The target is a DUF2293 domain-containing protein from Alphaproteobacteria.

Target sequence: MGRKGRSSAVKGFPEGPEASDRHSRIRRAVRALAPGIPSFEYSEVVDHAVGSPGLRHAAPETAAWLSLVAVVRHVHTDYDSLLDSGYAHEAARFFVLAAINATLKTWGCRRQVSASEASDP

Starting minibinder sequence: MSVDDLSKKDKILYNLFEKLADSAKEEGSSPAEREEEIRTGLKAFRKERGFNDKQLKDLRKLFEELFQ

Predicted complex (target, then binder):
């Protein structure tokens, strides 16, 4: 019953109350970044930020941003089609920057992805 | 060289760069920002498509026209 939000581990590991806080901070960060994000994409971004092993140790706000960009890139651009055609990840990320930023702008996001940020996961 | 001379694969990348150029124009990009975008696009064509220096010189002209 009380395991959610109360689950505890050895001090220094992010579990229990810290995991619940992190999830809440991620949800808030996504809404702050993209106030107009549709409900479906909002859920995908939060799930990606919470569940991705590579983001487990990132600050909540960083995980939210990287996940927002990743979900937009995979869902709202030709990125996966470029990869399927054999293009390197770096090139594919560059060529879809305009589509990423156009989608983010539509959702009220004031932050843009730069070429150097496109290189990061 | 014209866009019609590009292969099907190369036209896909060119059209994506055109969207980058259109977005940059709408945002009021500076000449320095446009040059950086052109340089990055040309580097990608060299690396991914094996364009030689002559092909890159021709492609650069096409990219520059997108900002006109």
């Amino acid at each position: 019953m009380g395991r959610k939000g109360r689950s505890s581990a050895v001090k220094g590991f992010p579990e229990g109350p810290e995991a619940s806080d992190r999830h809440s901070r991620i949800r808030r960060a996504v809404r702050a970044l993209a106030p107009g994000i549709p409900s479906f994409e909002y859920s995908e971004v939060v799930d990606h930020a919470v569940g991705s092993p590579g983001l487990r140790h990132a600050a909540p706000e960083t995980a939210a941003w990287l996940s927002l960009v990743a979900v937009v890139r995979h869902v709202h651009t030709d990125y996966d089609s470029l990869l399927d055609s054999g293009y390197a990840h770096e090139a594919a990320r560059f060529f879809v920057l305009a589509a990423i930023n156009a989608t983010l702008k539509t959702w009220g996001c004031r932050r843009q992805v730069s070429a150097s940020e496109a290189s990061d996961p | 060289m014209s866009v019609d001379d590009l292969s099907k694969k190369d036209k896909i990348l060119y059209n994506l760069f055109e969207k980058l150029a259109d977005s940059a124009k709408e945002e009021g990009s500076s000449p320095a920002e446009r040059e950086e975008e052109i340089r990055t696009g040309l580097k990608a064509f060299r690396k991914e498509r094996g364009f030689n220096d002559k092909q890159l010189k021709d492609l650069r002209k096409l990219f520059e026209e997108l900002f006109q």

Nothing here is measured in an assay: structures and effects on binding alike are a model's predictions.

Problem: What happens when Phe17, in the binder's first helix, is changed to Leu?

Solution: Predicted binding is greatly reduced. Phe17 rests against the target's Phe94, and with Leu the binder cannot be placed reliably. A smaller aliphatic side chain probably cannot replace the contact between aromatic residues. The starting design remains the incumbent, the best design so far and the basis for the next step.

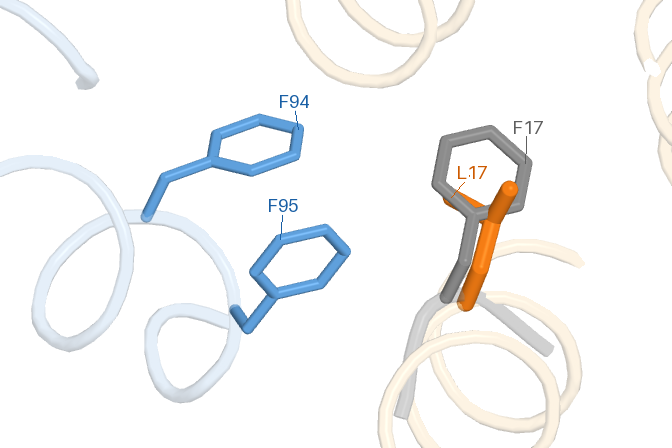
Phe17 to Leu is laid onto the earlier pose, with the old side chain gray, the new one orange, and target Phe94 and Phe95 blue. Here and below, any dashes link polar atoms that lie close in one sampled model; the text goes by what most predictions agree on, which may be fewer bonds.

Problem: How does the binder fare with Phe17 to Trp instead?

Solution: It is a far poorer predicted binder. Trp keeps an aromatic ring at the position facing target Phe94, yet no dependable complex emerges. Together with the Leu result, this suggests that the size and shape of Phe matter as well as its aromatic character.

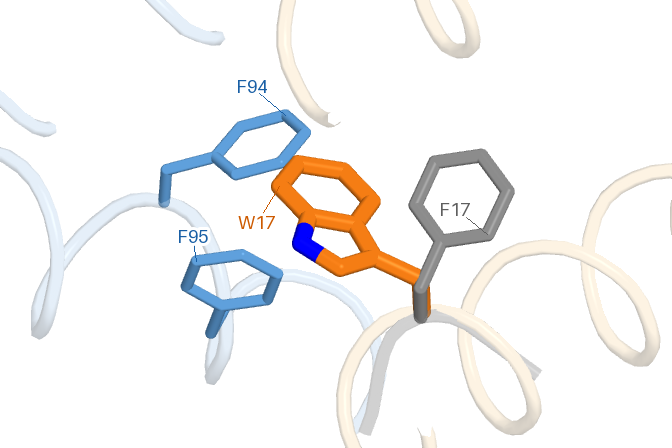
Phe17 to Trp is overlaid on the earlier pose beside target Phe94 and Phe95.

Problem: What follows from changing Leu20 to Pro, one turn along the same helix?

Solution: The change is predicted to be severely damaging. Leu20 lies against target Phe94, Leu97 and Ala98, while the Pro variant has no settled position. Proline lacks the backbone NH that a helix needs for hydrogen bonding, so it may distort the helix as well as remove packing.

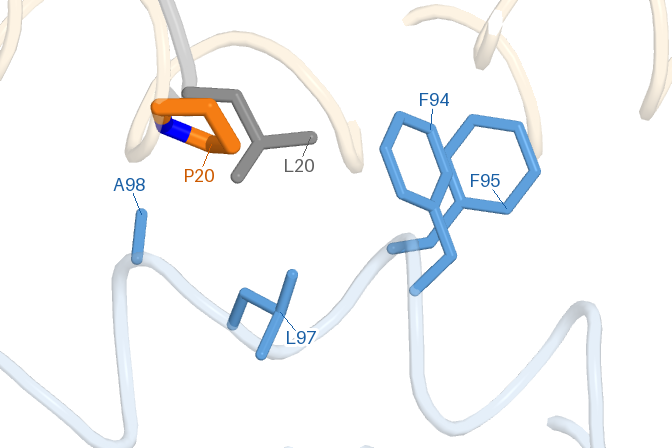
Leu20 to Pro is superimposed on the earlier pose near target Phe94, Phe95, Leu97 and Ala98.

Problem: What if the binder's Leu20 is changed to Val?

Solution: The design ranks far worse. Leu's fit against target Phe94, Leu97 and Ala98 gives way to an uncertain placement. Val is also hydrophobic, but it is shorter and branches next to the backbone, which probably costs both reach and helix stability.

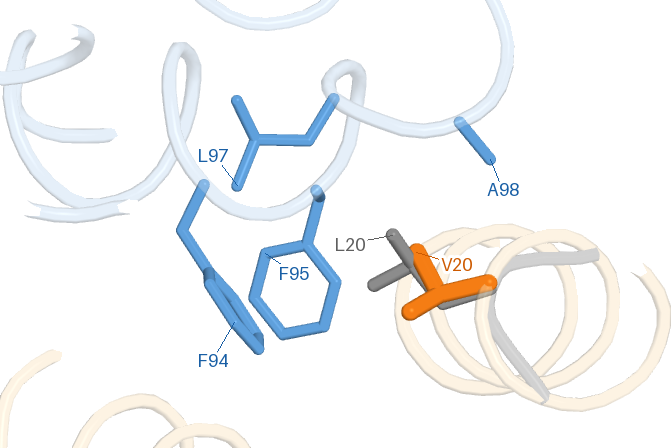
Leu20 to Val appears on the earlier pose with target Phe94, Phe95, Leu97 and Ala98.

Problem: In the binder's second helix, what is the effect of Phe45 to Leu?

Solution: This is predicted to weaken binding sharply. Phe45 contacts target Phe95, as do binder Leu13, Leu16 and Ala44, and the Leu variant yields no trustworthy arrangement. The larger ring may be needed to complete this hydrophobic cluster.

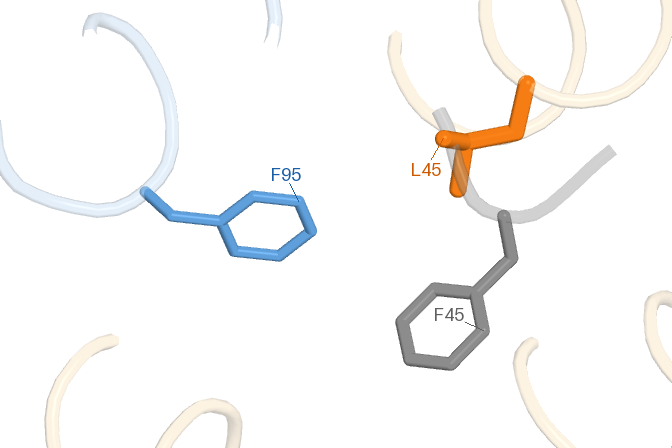
Phe45 to Leu is set onto the earlier pose next to target Phe95.

Problem: How does Lys47 to His, also in the second helix, compare with the incumbent?

Solution: It ranks far worse. Lys47 has no consistent contact with the target, yet with His the model cannot dock the binder convincingly. The contacts do not explain this result.

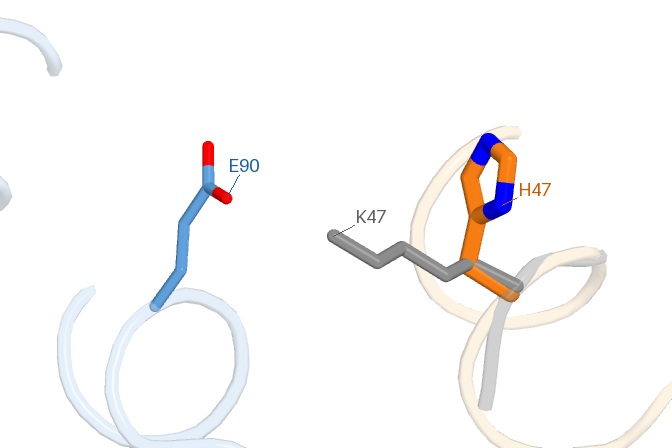
Lys47 to His is overlaid on the earlier pose with target Glu90.

Problem: What comes of making Lys9 to Ser and Ile12 to Met together in the first helix?

Solution: Predicted binding is improved, and both changes enter the incumbent. Lys9 only grazes target Ser85 and Tyr87, and Ser9 grazes just Tyr87. Ile12 makes no lasting contact, whereas Met12 settles against target Leu82 and Tyr87. The longer, flexible Met plausibly extends the hydrophobic interface, although this step cannot separate the two changes.

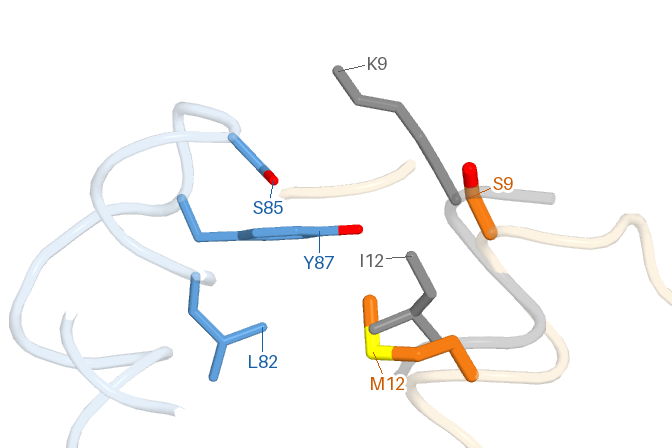
Ile12 to Met and Lys9 to Ser are shown with target Leu82, Ser85 and Tyr87.

Problem: On this incumbent, what does Leu20 to Lys do?

Solution: It is predicted to weaken binding greatly. Lys20 hydrogen bonds to the backbone of target Phe94 and leans on Phe94 and Phe95, but gives up Leu's contacts with Leu97 and Ala98. Elsewhere, binder Glu27 gains a hydrogen bond to target Gln112, while binder Met12 leaves target Leu82 and binder Glu37 leaves target Phe94. A long, charged side chain may fit poorly here and shift its neighbours.

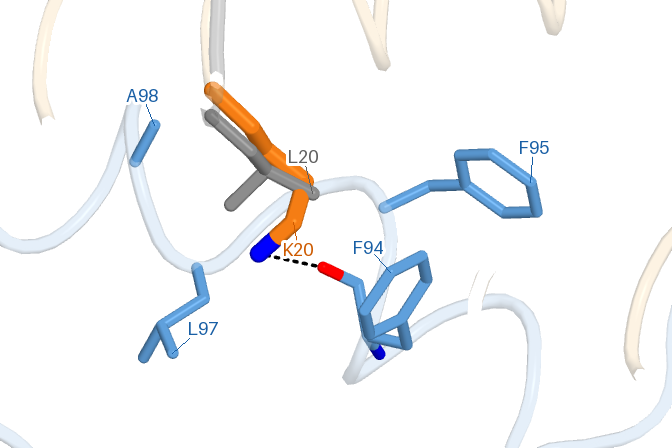
Leu20 to Lys is shown among target Phe94, Phe95, Leu97 and Ala98.

Problem: What is the result of Lys19 to Gly in the first helix, combined with Phe45 to Val in the second?

Solution: The pair is predicted to be highly damaging. In the incumbent, Lys19 merely brushes target Ala98 and Phe45 presses on target Phe95; the variant has no reliable binding mode. Gly may loosen the helix, and Val removes a ring that Leu could not replace earlier, so either or both could be responsible.

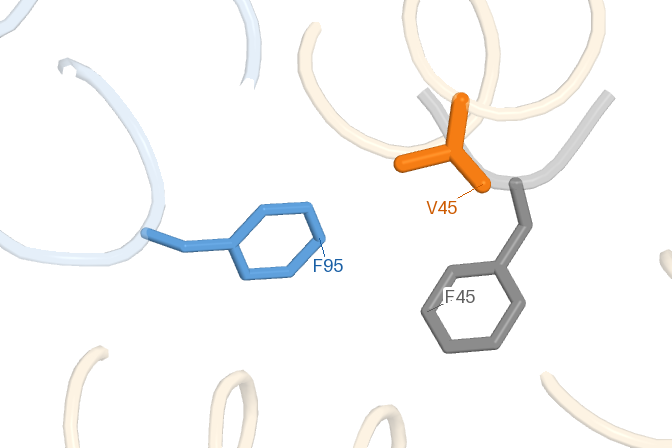
Phe45 to Val is laid onto the earlier pose beside target Phe95.

Problem: How does the binder respond to Leu20 to Asn?

Solution: It ranks better and becomes the incumbent. Packing against target Phe94, Leu97 and Ala98 is exchanged for hydrogen bonds to the backbone of Phe94 and Ala98. Unlike Pro, Val or Lys, Asn resembles Leu in both length and branch point, so it probably fits the same space while offering an amide to the target's main chain.

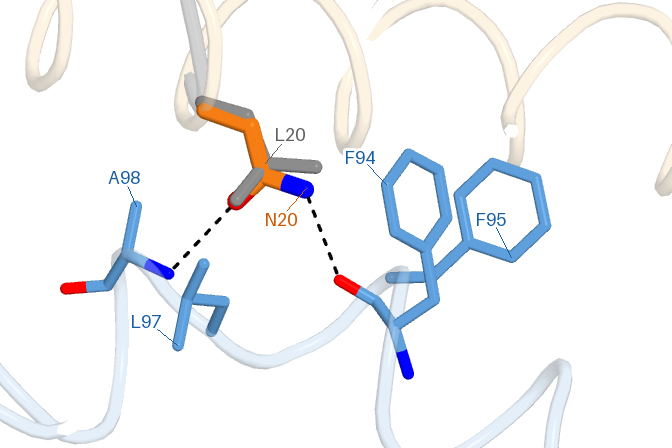
Leu20 to Asn is shown facing target Phe94, Phe95, Leu97 and Ala98.

Problem: One turn earlier in that helix, what does Leu16 to Gln bring?

Solution: Predicted binding is steeply reduced. Leu16 nestles against target Leu82 and Phe95, and with Gln the complex becomes uncertain. A polar amide is probably a poor partner for these nonpolar side chains, which cannot replace the hydrogen bonds it makes with water.

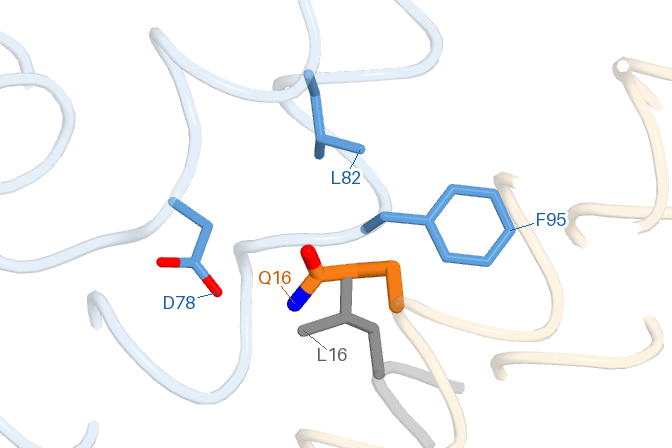
Leu16 to Gln is shown with target Asp78, Leu82 and Phe95.

Problem: What happens when a charge in the first helix is reversed by changing Glu27 to Arg?

Solution: Predicted binding is essentially unchanged, and the incumbent keeps Glu27. Glu forms a salt bridge with target Lys105 and lies against Gln112, whereas Arg only skims Gln112. Binder Glu37 also loses its contact with target Phe94. The salt bridge seems to add little, as is common for charge pairs that compete with water.

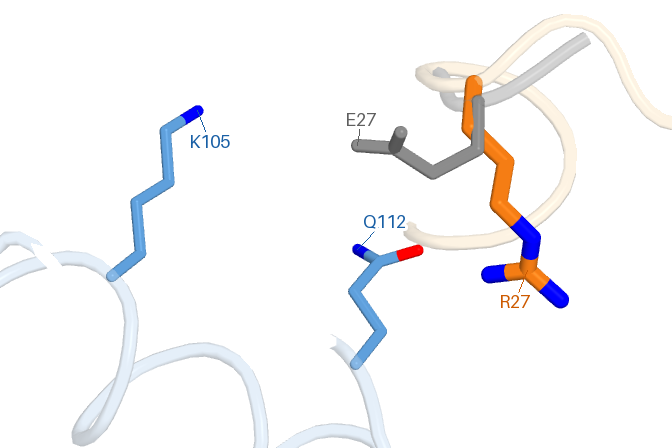
Glu27 to Arg is shown near target Lys105 and Gln112.

Problem: With Ser9, Met12 and Asn20 now in the binder, how does Phe17 to Trp turn out?

Solution: Once again it gives a far poorer predicted binder. Phe17 still meets target Phe94 in the incumbent, and the Trp variant still cannot be positioned with confidence. The bulkier ring appears to be a poor fit in both backgrounds.

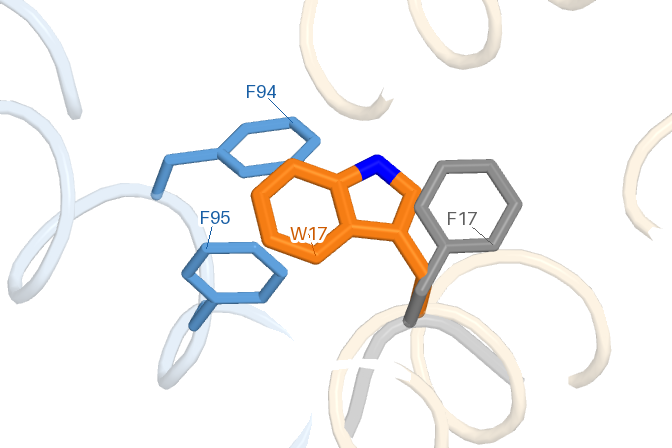
Phe17 to Trp is superimposed on the earlier pose by target Phe94 and Phe95.

Problem: What is the effect of Ser23 to Phe in the first helix?

Solution: The change is predicted to be advantageous and is carried forward. Ser23 scarcely reaches target Ala98, while Phe23 lies across target Asn101, Ala102 and Gln112. Binder Glu27 also gains a hydrogen bond to Gln112. The ring likely covers surface that the small Ser leaves open, since even polar residues offer carbon atoms to pack against.

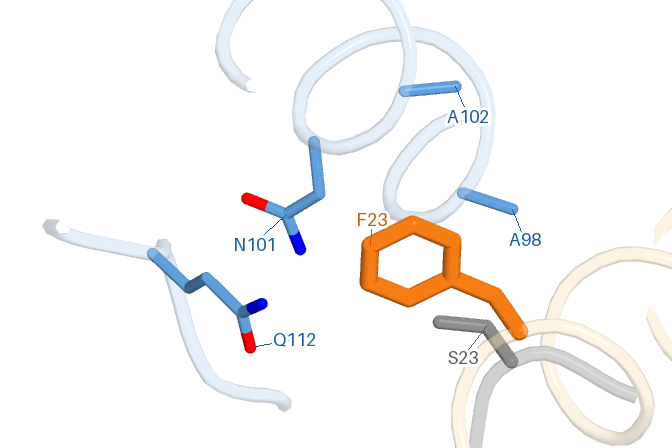
Ser23 to Phe is shown with target Ala98, Asn101, Ala102 and Gln112.

Problem: How do Leu16 to Trp and Glu48 to Leu, one in each of these helices, fare together?

Solution: The variant ranks far worse. In the incumbent, Leu16 contacts target Leu82 and Phe95, while Glu48 sits against target Tyr87, Ala88 and Ala91 and hydrogen bonds to the Ala88 backbone. No credible placement survives the changes. Trp may crowd its site and a Leu side chain cannot make the hydrogen bond, but neither change is tested alone.

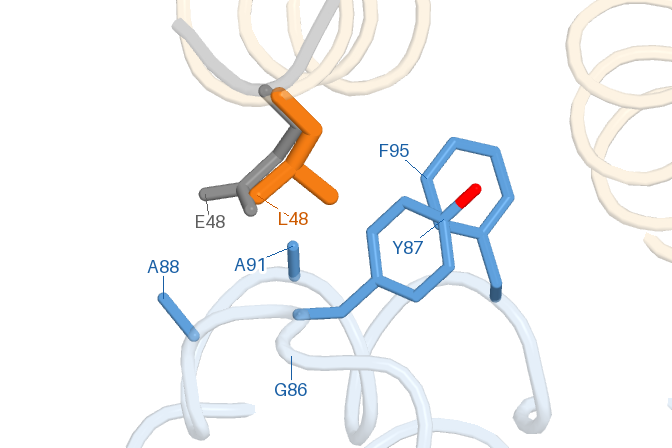
Glu48 to Leu is overlaid on the earlier pose near target Tyr87, Ala88, Ala91 and Phe95.

Problem: What does Thr40 to Ile do in the second helix?

Solution: It is predicted to strengthen binding, and Ile40 joins the incumbent. Thr40 touches target Phe94; Ile keeps that contact and also reaches target Ala115 and Ser119. Both residues branch next to the backbone, so the benefit probably comes from trading a hydroxyl for a longer nonpolar arm.

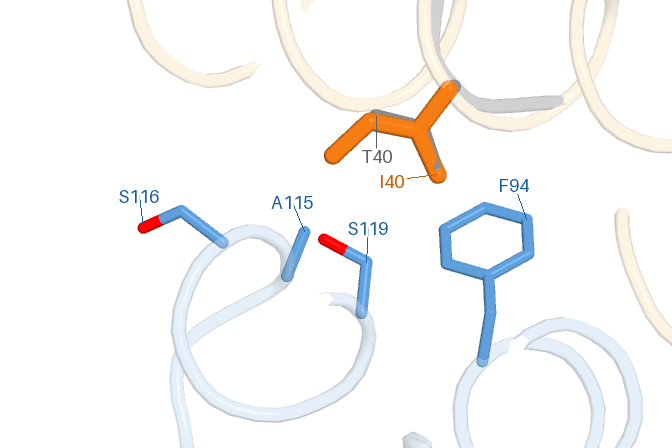
Thr40 to Ile is shown beside target Phe94, Ala115, Ser116 and Ser119.

Problem: In the first helix, how does Leu13 to Val compare with the incumbent?

Solution: Predicted binding is much reduced. Val13 still contacts target Tyr87 and Phe95, as Leu does, but the neighbouring binder Met12 loses both target Leu82 and Tyr87. The shorter side chain may alter how this part of the helix sits, so a residue can keep its own partners and still disturb those next door.

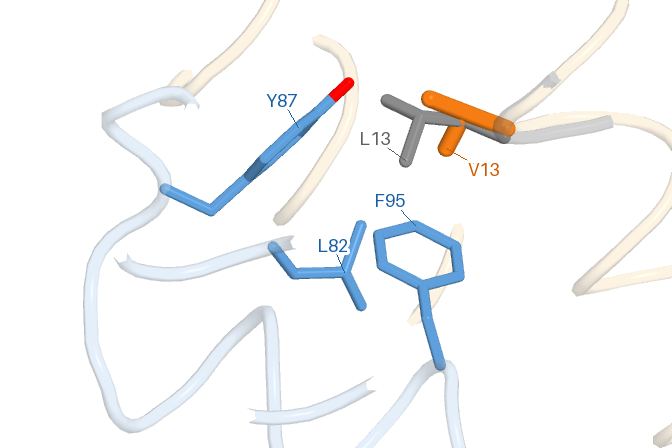
Leu13 to Val is shown with target Leu82, Tyr87 and Phe95.

Problem: What follows when the binder takes Asn20 to Glu and Phe45 to Thr in one step?

Solution: Together they are predicted to be very damaging. Glu20 lies against target Phe95, Leu97 and Ala98, and its backbone hydrogen bonds go to Leu97 and Ala98 instead of Phe94 and Ala98. Thr45 keeps only a trace of Phe45's contact with target Phe95. Binder Leu16, Phe17 and Glu37 gain contacts with target Tyr87, Phe95 and Phe94, respectively, while binder Met12, Leu13 and Ile40 lose theirs with target Leu82, Tyr87 and Ser119. The interface appears to shift, and the loss cannot be assigned to either change alone.

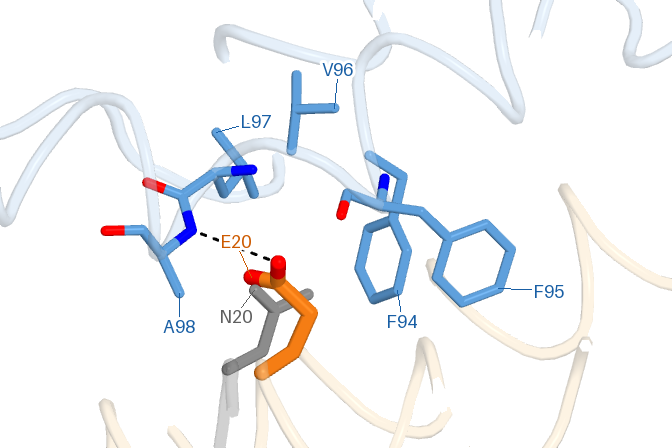
Asn20 to Glu is shown along target Phe94, Phe95, Val96, Leu97 and Ala98.

Problem: What if the binder's Asn20 is changed to Trp?

Solution: The result is a far poorer predicted binder, and the incumbent stands. Asn20 hydrogen bonds to the backbone of target Phe94 and Ala98, whereas the Trp variant finds no well-defined position. Its large ring system probably overfills a space suited to Asn or Leu.

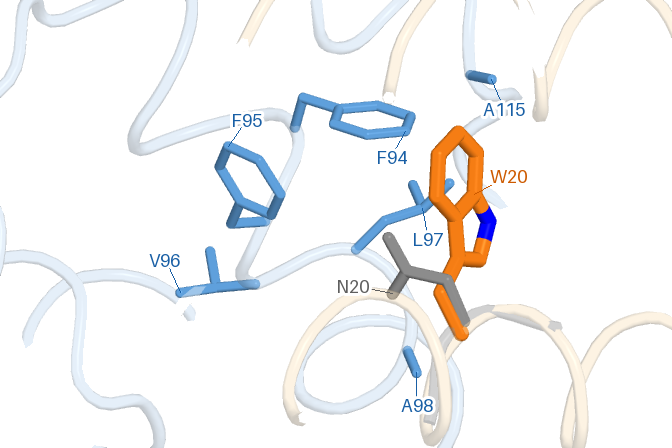
Asn20 to Trp is laid onto the earlier pose with target Phe94, Phe95, Leu97, Ala98 and Ala115.

The best design overall carries Lys9 to Ser, Ile12 to Met, Leu20 to Asn, Ser23 to Phe and Thr40 to Ile. It ranks far better than the start, and its interface is predicted with confidence.

Final sequence: MSVDDLSKSDKMLYNLFEKNADFAKEEGSSPAEREEEIRIGLKAFRKERGFNDKQLKDLRKLFEELFQ

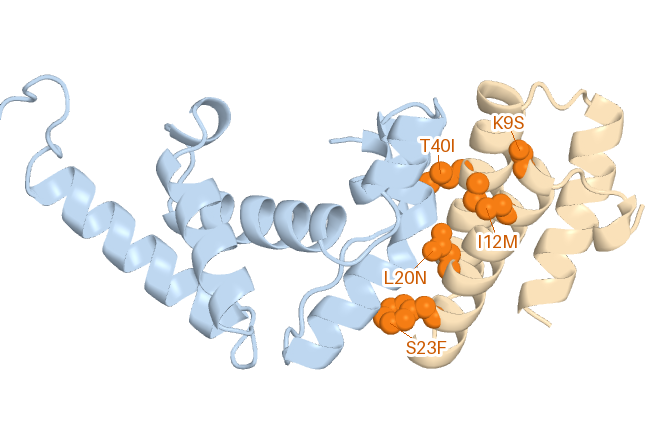
The whole final complex is shown with the target pale blue, the binder pale orange and the side chains that differ from the start as orange spheres.

The predictions favor a binder that fits hydrophobic side chains closely around the target's Phe94, Phe95, Tyr87 and Leu82. On the binder, that means Leu at 13 and 16 and Phe at 17 and 45, with Ala44 alongside. Ile at 40 and Phe at 23 extend the packing, and Met at 12 is favored in combination with Ser at 9. Position 20 does best with Asn, which is close to Leu in shape and bonds to the target's backbone. Glu48 also bonds to the backbone, though its own contribution is not isolated, and the salt bridge from Glu27 appears dispensable.

The predictions disfavor shrinking the binder's Leu13, Phe17 or Phe45, putting Trp at 17, placing polar Gln at 16 and, for reasons the contacts leave unclear, His at 47. At position 20 they disfavor Pro, Val and long or bulky side chains such as Lys and Trp, which suggests that a hydrogen bond helps there only when the side chain making it also fits.